The target was a MerR-family DNA-binding transcriptional regulator from Actinomycetes.

Target sequence: MSTHHLLIEQIADEIAEGRREPPTPDEVGVYADDLPDVSDLSIGAAAQMIGIEATTVRYYEDAGLLSVPRRGNGHRSFDRDALGELLFVHRMRLSGLPVRDIARLQTLLRRDTAEAQRDARELLEAHALEVRRQIAQLQISLAITEHKTDYLAPLDSHHLTQGEQP

Starting minibinder sequence: SLRRRLHAVVGELLGEIMGSNLEQFDKIVAIYDVLRDEDVSEARARAAIRELKARIADLDDPELRERALRAVDAAE

The two are predicted to dock like this:
Amino acid sequence: MSTHHLLIEQIADEIAEGRREPPTPDEVGVYADDLPDVSDLSIGAAAQMIGIEATTVRYYEDAGLLSVPRRGNGHRSFDRDALGELLFVHRMRLSGLPVRDIARLQTLLRRDTAEAQRDARELLEAHALEVRRQIAQLQISLAITEHKTDYLAPLDSHHLTQGEQP
Amino acid sequence: SLRRRLHAVVGELLGEIMGSNLEQFDKIVAIYDVLRDEDVSEARARAAIRELKARIADLDDPELRERALRAVDAAE
Repeated sequence: MSTHHLLIEQIADEIAEGRREPPTPDEVGVYADDLPDVSDLSIGAAAQMIGIEATTVRYYEDAGLLSVPRRGNGHRSFDRDALGELLFVHRMRLSGLPVRDIARLQTLLRRDTAEAQRDARELLEAHALEVRRQIAQLQISLAITEHKTDYLAPLDSHHLTQGEQP
Repeated sequence: SLRRRLHAVVGELLGEIMGSNLEQFDKIVAIYDVLRDEDVSEARARAAIRELKARIADLDDPELRERALRAVDAAE
């Protein structure tokens, strides 16, 4: 399992600097079938396998986003299913989904009914629309900034008059 | 207790920044874990509280910064 969290931060910098294209959904897809067949992992080993800190995993559990089986001695035991839940929560966090919505999404997907599946899709679709709205707002801000940059660009070619500045 | 109250405050802050401030989340969650651990010395707990205030000051959203600092002050 790669360190997707750290790579996403690095990838975002590269995209912003024009060195890389934004990824498609297929390019960021990680499926449960890609997880190794593990049993009885400690919290530290599970965290390392996902590429996050164990402290983050403990926070997810404290926040009610994750329910990890315990051994008879009380220690956490991550099998493949628990690792899959951890990966799901972490990826929903990376998508910007608020903690309340991650918790609701987990509940809906566990119910495994047609109604719950529809509600889960609607929740994700609403989130995608909100992210699109945020992108649109930032694109407008960028256009305003670049317009001003372009307006000021010919400074070396001509002396600016005070009447020409907006 | 102070530590427990601050742990709760930090937990709520982490929920607010969870998806939008990835770098700051990682830094603040380490503080959450320190405040959670009752075996940590008072000196280390006080250092974590100082670090918490510094990380809150680094948040980009000024209204969130003010609310978070007020919540920390109220817990103290």

All structures and effects on binding described here were predicted by computation rather than measured.

## Design 1: positions 11 and 36

Once G11->K/R36->M was made in the binder, the predicted interaction with the target stayed about the same. In helix 1, K11 kept the glycine's backbone hydrogen bond to target Y59 and added a bond to the backbone of target D62. In helix 2, M36 gave up a salt bridge to target D62 but also ended a close approach to the like charges of target R58 and R76. Gains and losses may have cancelled, and the starting binder remained the parent sequence.

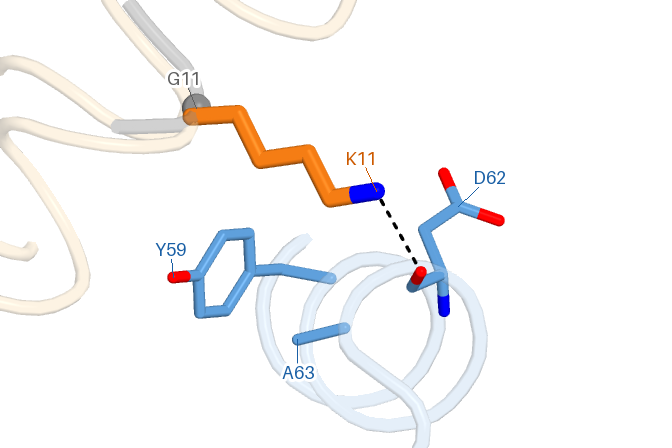
G11->K beside target Y59, D62 and A63, with the old side chain gray, the new one orange and target residues blue. Throughout, dashed lines are the polar contacts of just the one model drawn; the text goes by what most predictions agree on, which may be fewer bonds.

## Design 2: positions 15 and 33

Checked in silico, G15->R/D33->W looked like an upgrade. In helix 2, D33 had touched target T55 and paired with target R58. The tryptophan lay against target T55, R58, Y59 and D62 and hydrogen-bonded to the backbone of that threonine. In helix 1, R15 only grazed the target, and the backbone bonds from positions 11 and 15 to target Y59 disappeared. The broad indole ring was the likelier source of the gain, although it was not tested alone. Both substitutions entered the parent sequence.

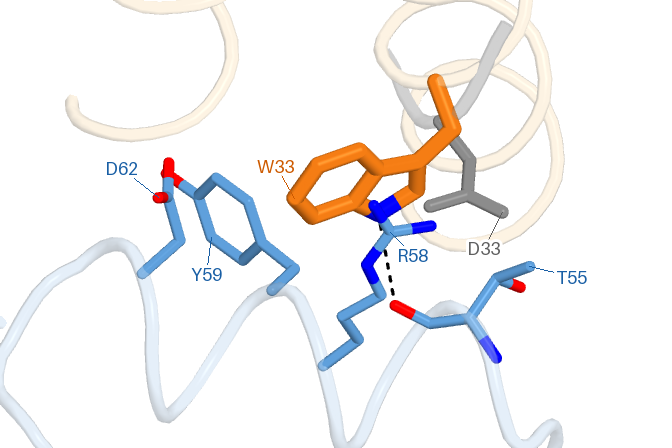
D33->W with target T55, R58, Y59 and D62.

## Design 3: positions 15 and 22

The R15->E/L22->I variant gave a gain in predicted affinity. Reversing the charge at position 15 replaced glancing contacts with a salt bridge to target R100, suggesting that an acid suited this neighbourhood. In helix 2, I22 kept the leucine's contact with target L94 but not its packing or backbone bond with target R93. Binder F25 gained contact with target Y60, while binder M18 lost several partners. The pair was carried forward, its separate contributions unresolved.

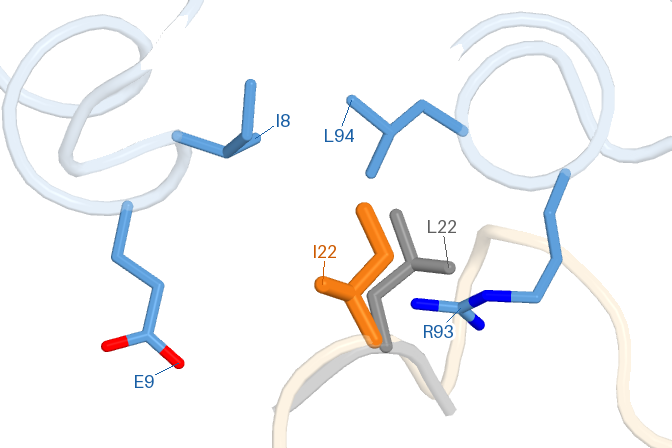
L22->I with target I8, E9, R93 and L94.

## Design 4: positions 14 and 19

According to the prediction, the L14->M/G19->M variant bound far worse than the parent sequence. L14 in helix 1 had rested against target Y59, and G19 in the following loop had skimmed target R93, L94 and G96. The variant could not be placed reliably on the target and was dropped. The loop may have lacked room for a large side chain, though the loss of leucine could also have mattered.

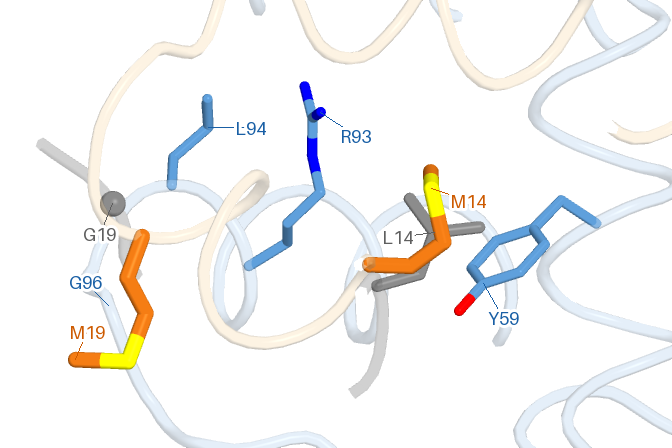
L14->M/G19->M with target Y59, R93, L94 and G96.

## Design 5: positions 32 and 36

When the binder acquired Y32->R/R36->E, the complex was predicted to be far less stable. Y32 had packed against target Y59 and hydrogen-bonded to target D62, which was also the salt-bridge partner of binder R36. No dependable binding mode emerged. Removing an aromatic ring while placing an acid near the target's aspartate plausibly disrupted this patch, and neither substitution was kept.

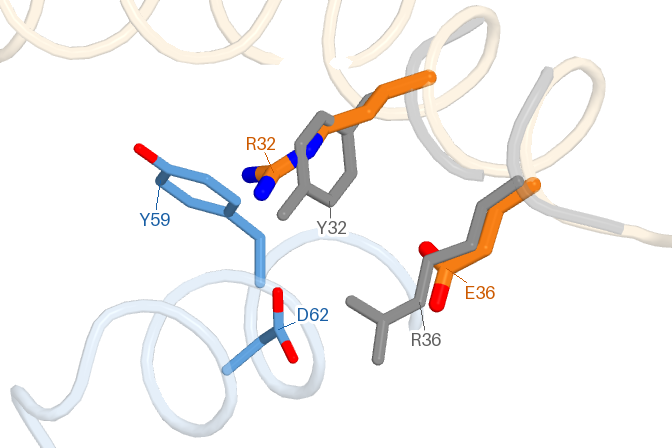
Y32->R/R36->E laid onto the parent's pose, with target Y59 and D62.

## Design 6: positions 23 and 36

Once E23->K/R36->F was made, the modelled interaction was severely undermined. Position 23 in helix 2 made no lasting contact as either residue, while F36 exchanged the salt bridge to target D62 for a brush with target R58. Losing that bridge had been tolerated in design 1, on a different parent sequence, so the contacts did not fully explain so large a decline. The pair was discarded.

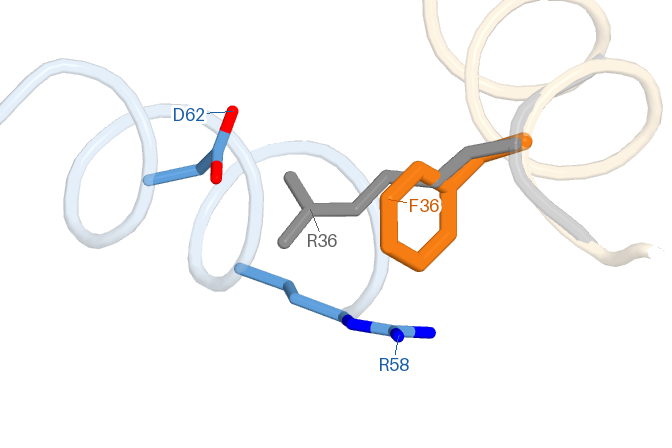
R36->F with target R58 and D62.

## Design 7: positions 23 and 25

Evaluated in silico, E23->K/F25->M looked like a major downgrade. The ring of F25 in helix 2 had nestled among target Y59, Y60, R93 and V99, whereas methionine scarcely reached target T56, Y60 and R93. Binder K23 now touched target H5, and binder E15 lost its salt bridge. A flexible chain probably filled the ring's site poorly, but E23->K, shared with design 6, could not be cleared of blame. The parent sequence was retained.

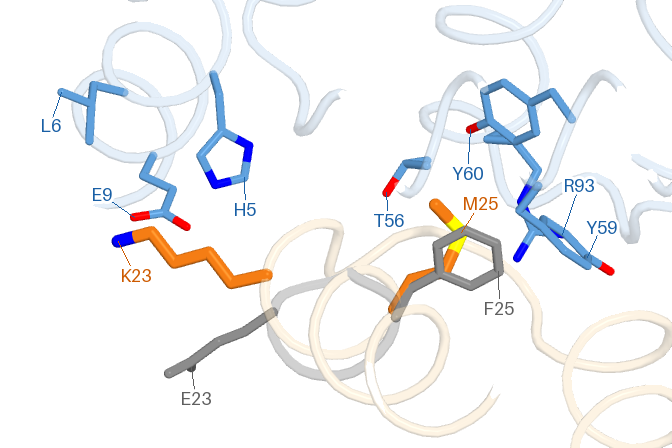
E23->K/F25->M with target residues including H5, T56, Y59, Y60 and R93.

## Design 8: positions 14 and 22

The L14->P/I22->V variant showed a large loss of predicted affinity. L14 had contacted target Y59 and I22 had contacted target L94, but the variant yielded no trustworthy arrangement of the two proteins. Proline lacks the amide hydrogen needed within a helix and may have distorted helix 1, while valine offered less nonpolar surface than isoleucine. Neither was adopted.

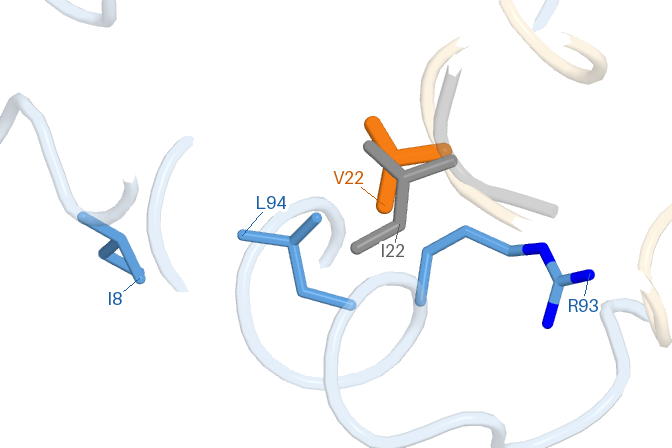
I22->V with target I8, R93 and L94.

## Design 9: position 20

According to the prediction, the S20->P variant bound better than the parent sequence. The loop serine had made no persistent contact, whereas proline packed against target L94. Its neighbour G19 formed backbone hydrogen bonds with target R93 and G96, and binder I22 reached target R93, although binder W33 lost its packing with target T55. Proline probably both supplied a nonpolar contact and held the loop in a shape suited to backbone pairing. This design became the parent sequence.

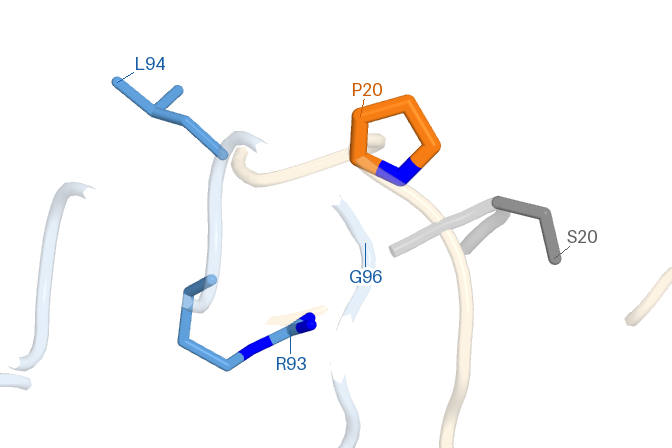
S20->P with target R93, L94 and G96, the old binder laid onto the new pose.

## Design 10: position 11

With G11->W in the binder, the complex was expected to be much less stable. Glycine had lain at the fringe of target Y59, and tryptophan found no consistent partner. Elsewhere, binder F25 lost contact with target T56. The bulky ring may have disturbed the binder's seating, but the contacts offered little explanation. The substitution was rejected.

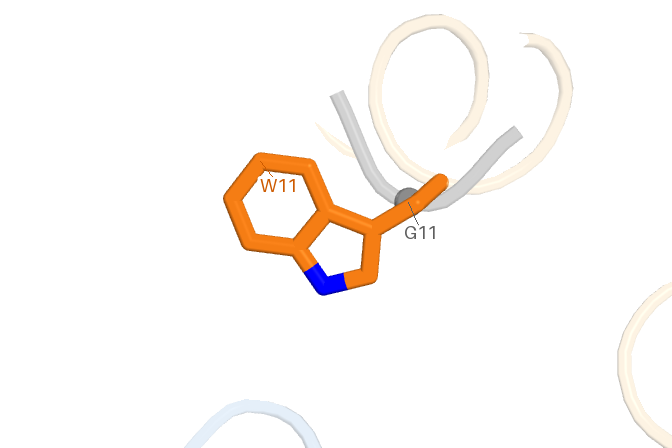
G11->W, with no target residue close enough to be drawn.

## Design 11: positions 14 and 19

Once L14->P/G19->S was introduced, the predicted interaction was greatly weakened. The parent's L14 touched target Y59 and its G19 bonded to target R93 and G96, but the variant could not be positioned with confidence. Proline may have broken the helix, or serine may have resisted a loop conformation open to glycine. The two effects could not be separated, and the parent sequence stood.

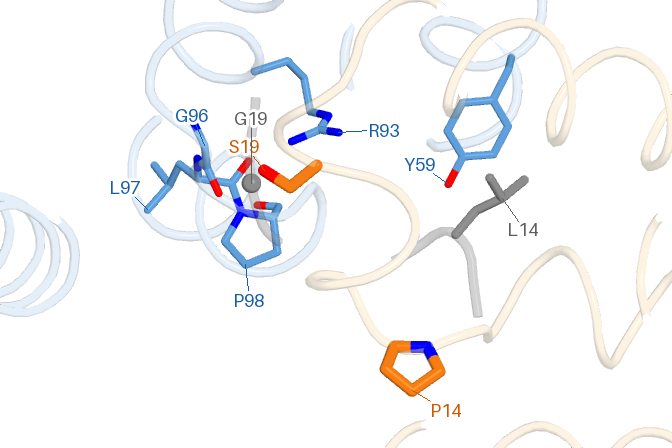
L14->P/G19->S laid onto the parent's pose, with target Y59, R93, G96, L97 and P98.

## Design 12: position 17

Checked in silico, I17->V looked essentially neutral. Both residues made only marginal contact from the loop to target R93 and P98, so the deleted carbon apparently contributed little. The parent sequence kept isoleucine.

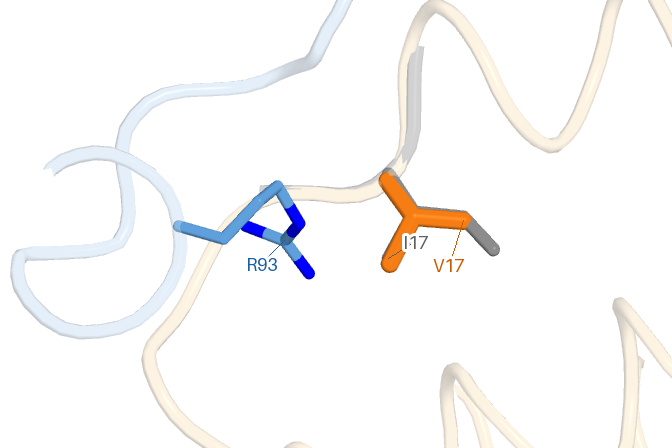
I17->V with target R93.

## Design 13: positions 15 and 26

The E15->Q/D26->L variant suffered a steep fall in predicted affinity. In the parent sequence, E15 by now paired through its backbone with target V99 and R100, while D26 in helix 2 hydrogen-bonded to target T56 and lay against target E53. No credible complex was obtained, and the pair was set aside. Leucine may have suited that polar site poorly. Glutamine could in principle have kept the backbone bonds, but it removed a negative charge near target R100.

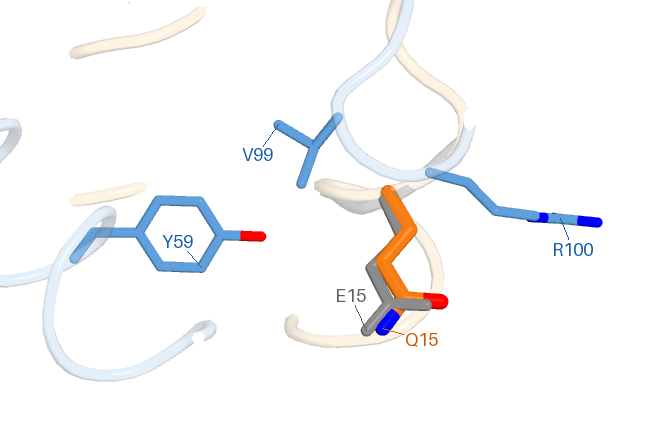
E15->Q laid onto the parent's pose, with target Y59, V99 and R100.

## Design 14: position 26

According to the prediction, the D26->S variant bound about as well as the parent sequence. The shorter serine lost the hydrogen bond to target T56 but also removed a like charge beside target E53, leaving faint contact with both. These changes plausibly offset each other, and aspartate was retained.

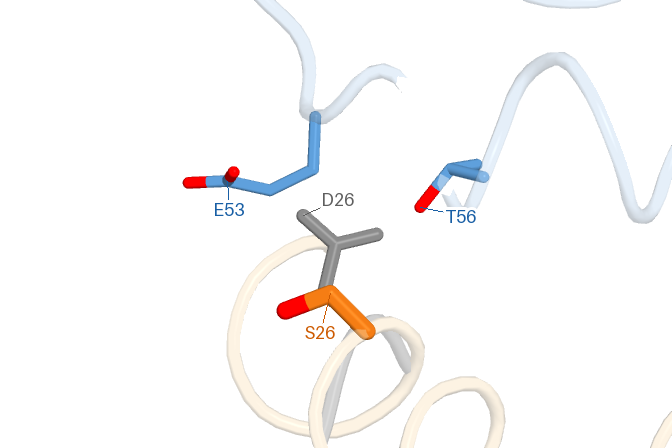
D26->S with target E53 and T56.

## Design 15: position 33

When the binder acquired W33->Y, the modelled complex became less stable. Tyrosine still packed against target R58 and Y59, and it hydrogen-bonded to target D62 and the backbone of target Y59. However, the bond to the backbone of target T55 and the packing against target D62 were gone, and binder Y32 lost its own bond to that aspartate. The smaller ring may have covered the site less well while competing with its neighbour. Tryptophan stayed.

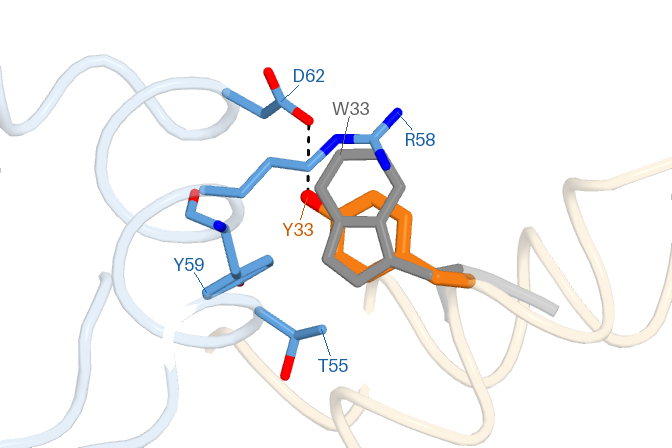
W33->Y with target T55, R58, Y59 and D62.

## The final design and the target's preferences

Design 9 was the best overall. It carried G15->E/S20->P/L22->I/D33->W and was predicted to bind far better than the starting binder, with a confidently modelled interface.

Final sequence: SLRRRLHAVVGELLEEIMGPNIEQFDKIVAIYWVLRDEDVSEARARAAIRELKARIADLDDPELRERALRAVDAAE

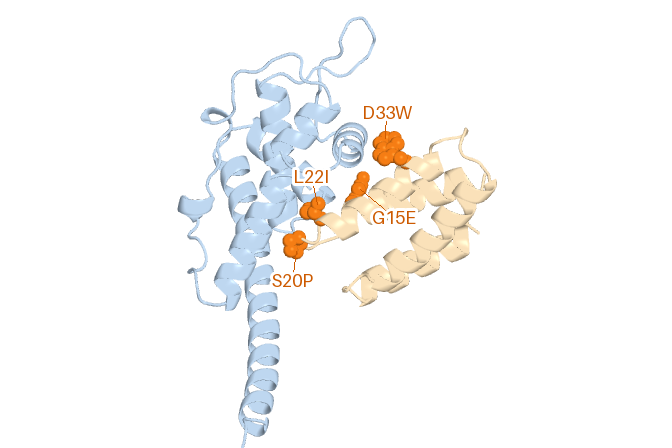
The final complex, with the target pale blue, the binder pale orange and side chains that differ from the start as orange spheres.

The predictions favored a binder that surrounded target Y59 with nonpolar and aromatic side chains: L14, F25, V29, Y32 and W33, with tryptophan preferred to tyrosine at the last of these. Binder Y32 and R36 supplied a hydrogen-bond donor and a positive charge for target D62, while the acidic binder residues E15 and E16 met target R100, the former through its backbone and the latter through a salt bridge. Against target R93, L94 and G96, the preferred arrangement was a G19–P20 loop followed by a branched aliphatic residue at position 22.

Binder positions 17 and 26 tolerated smaller side chains, whereas tryptophan at 11 was strongly disfavored. On the weaker evidence of paired substitutions, the predictions also argued against replacing the binder's L14, especially with proline, adding a side chain at 19, removing the rings at 25 or 32, and introducing lysine at 23, leucine at 26, or glutamate or phenylalanine at 36.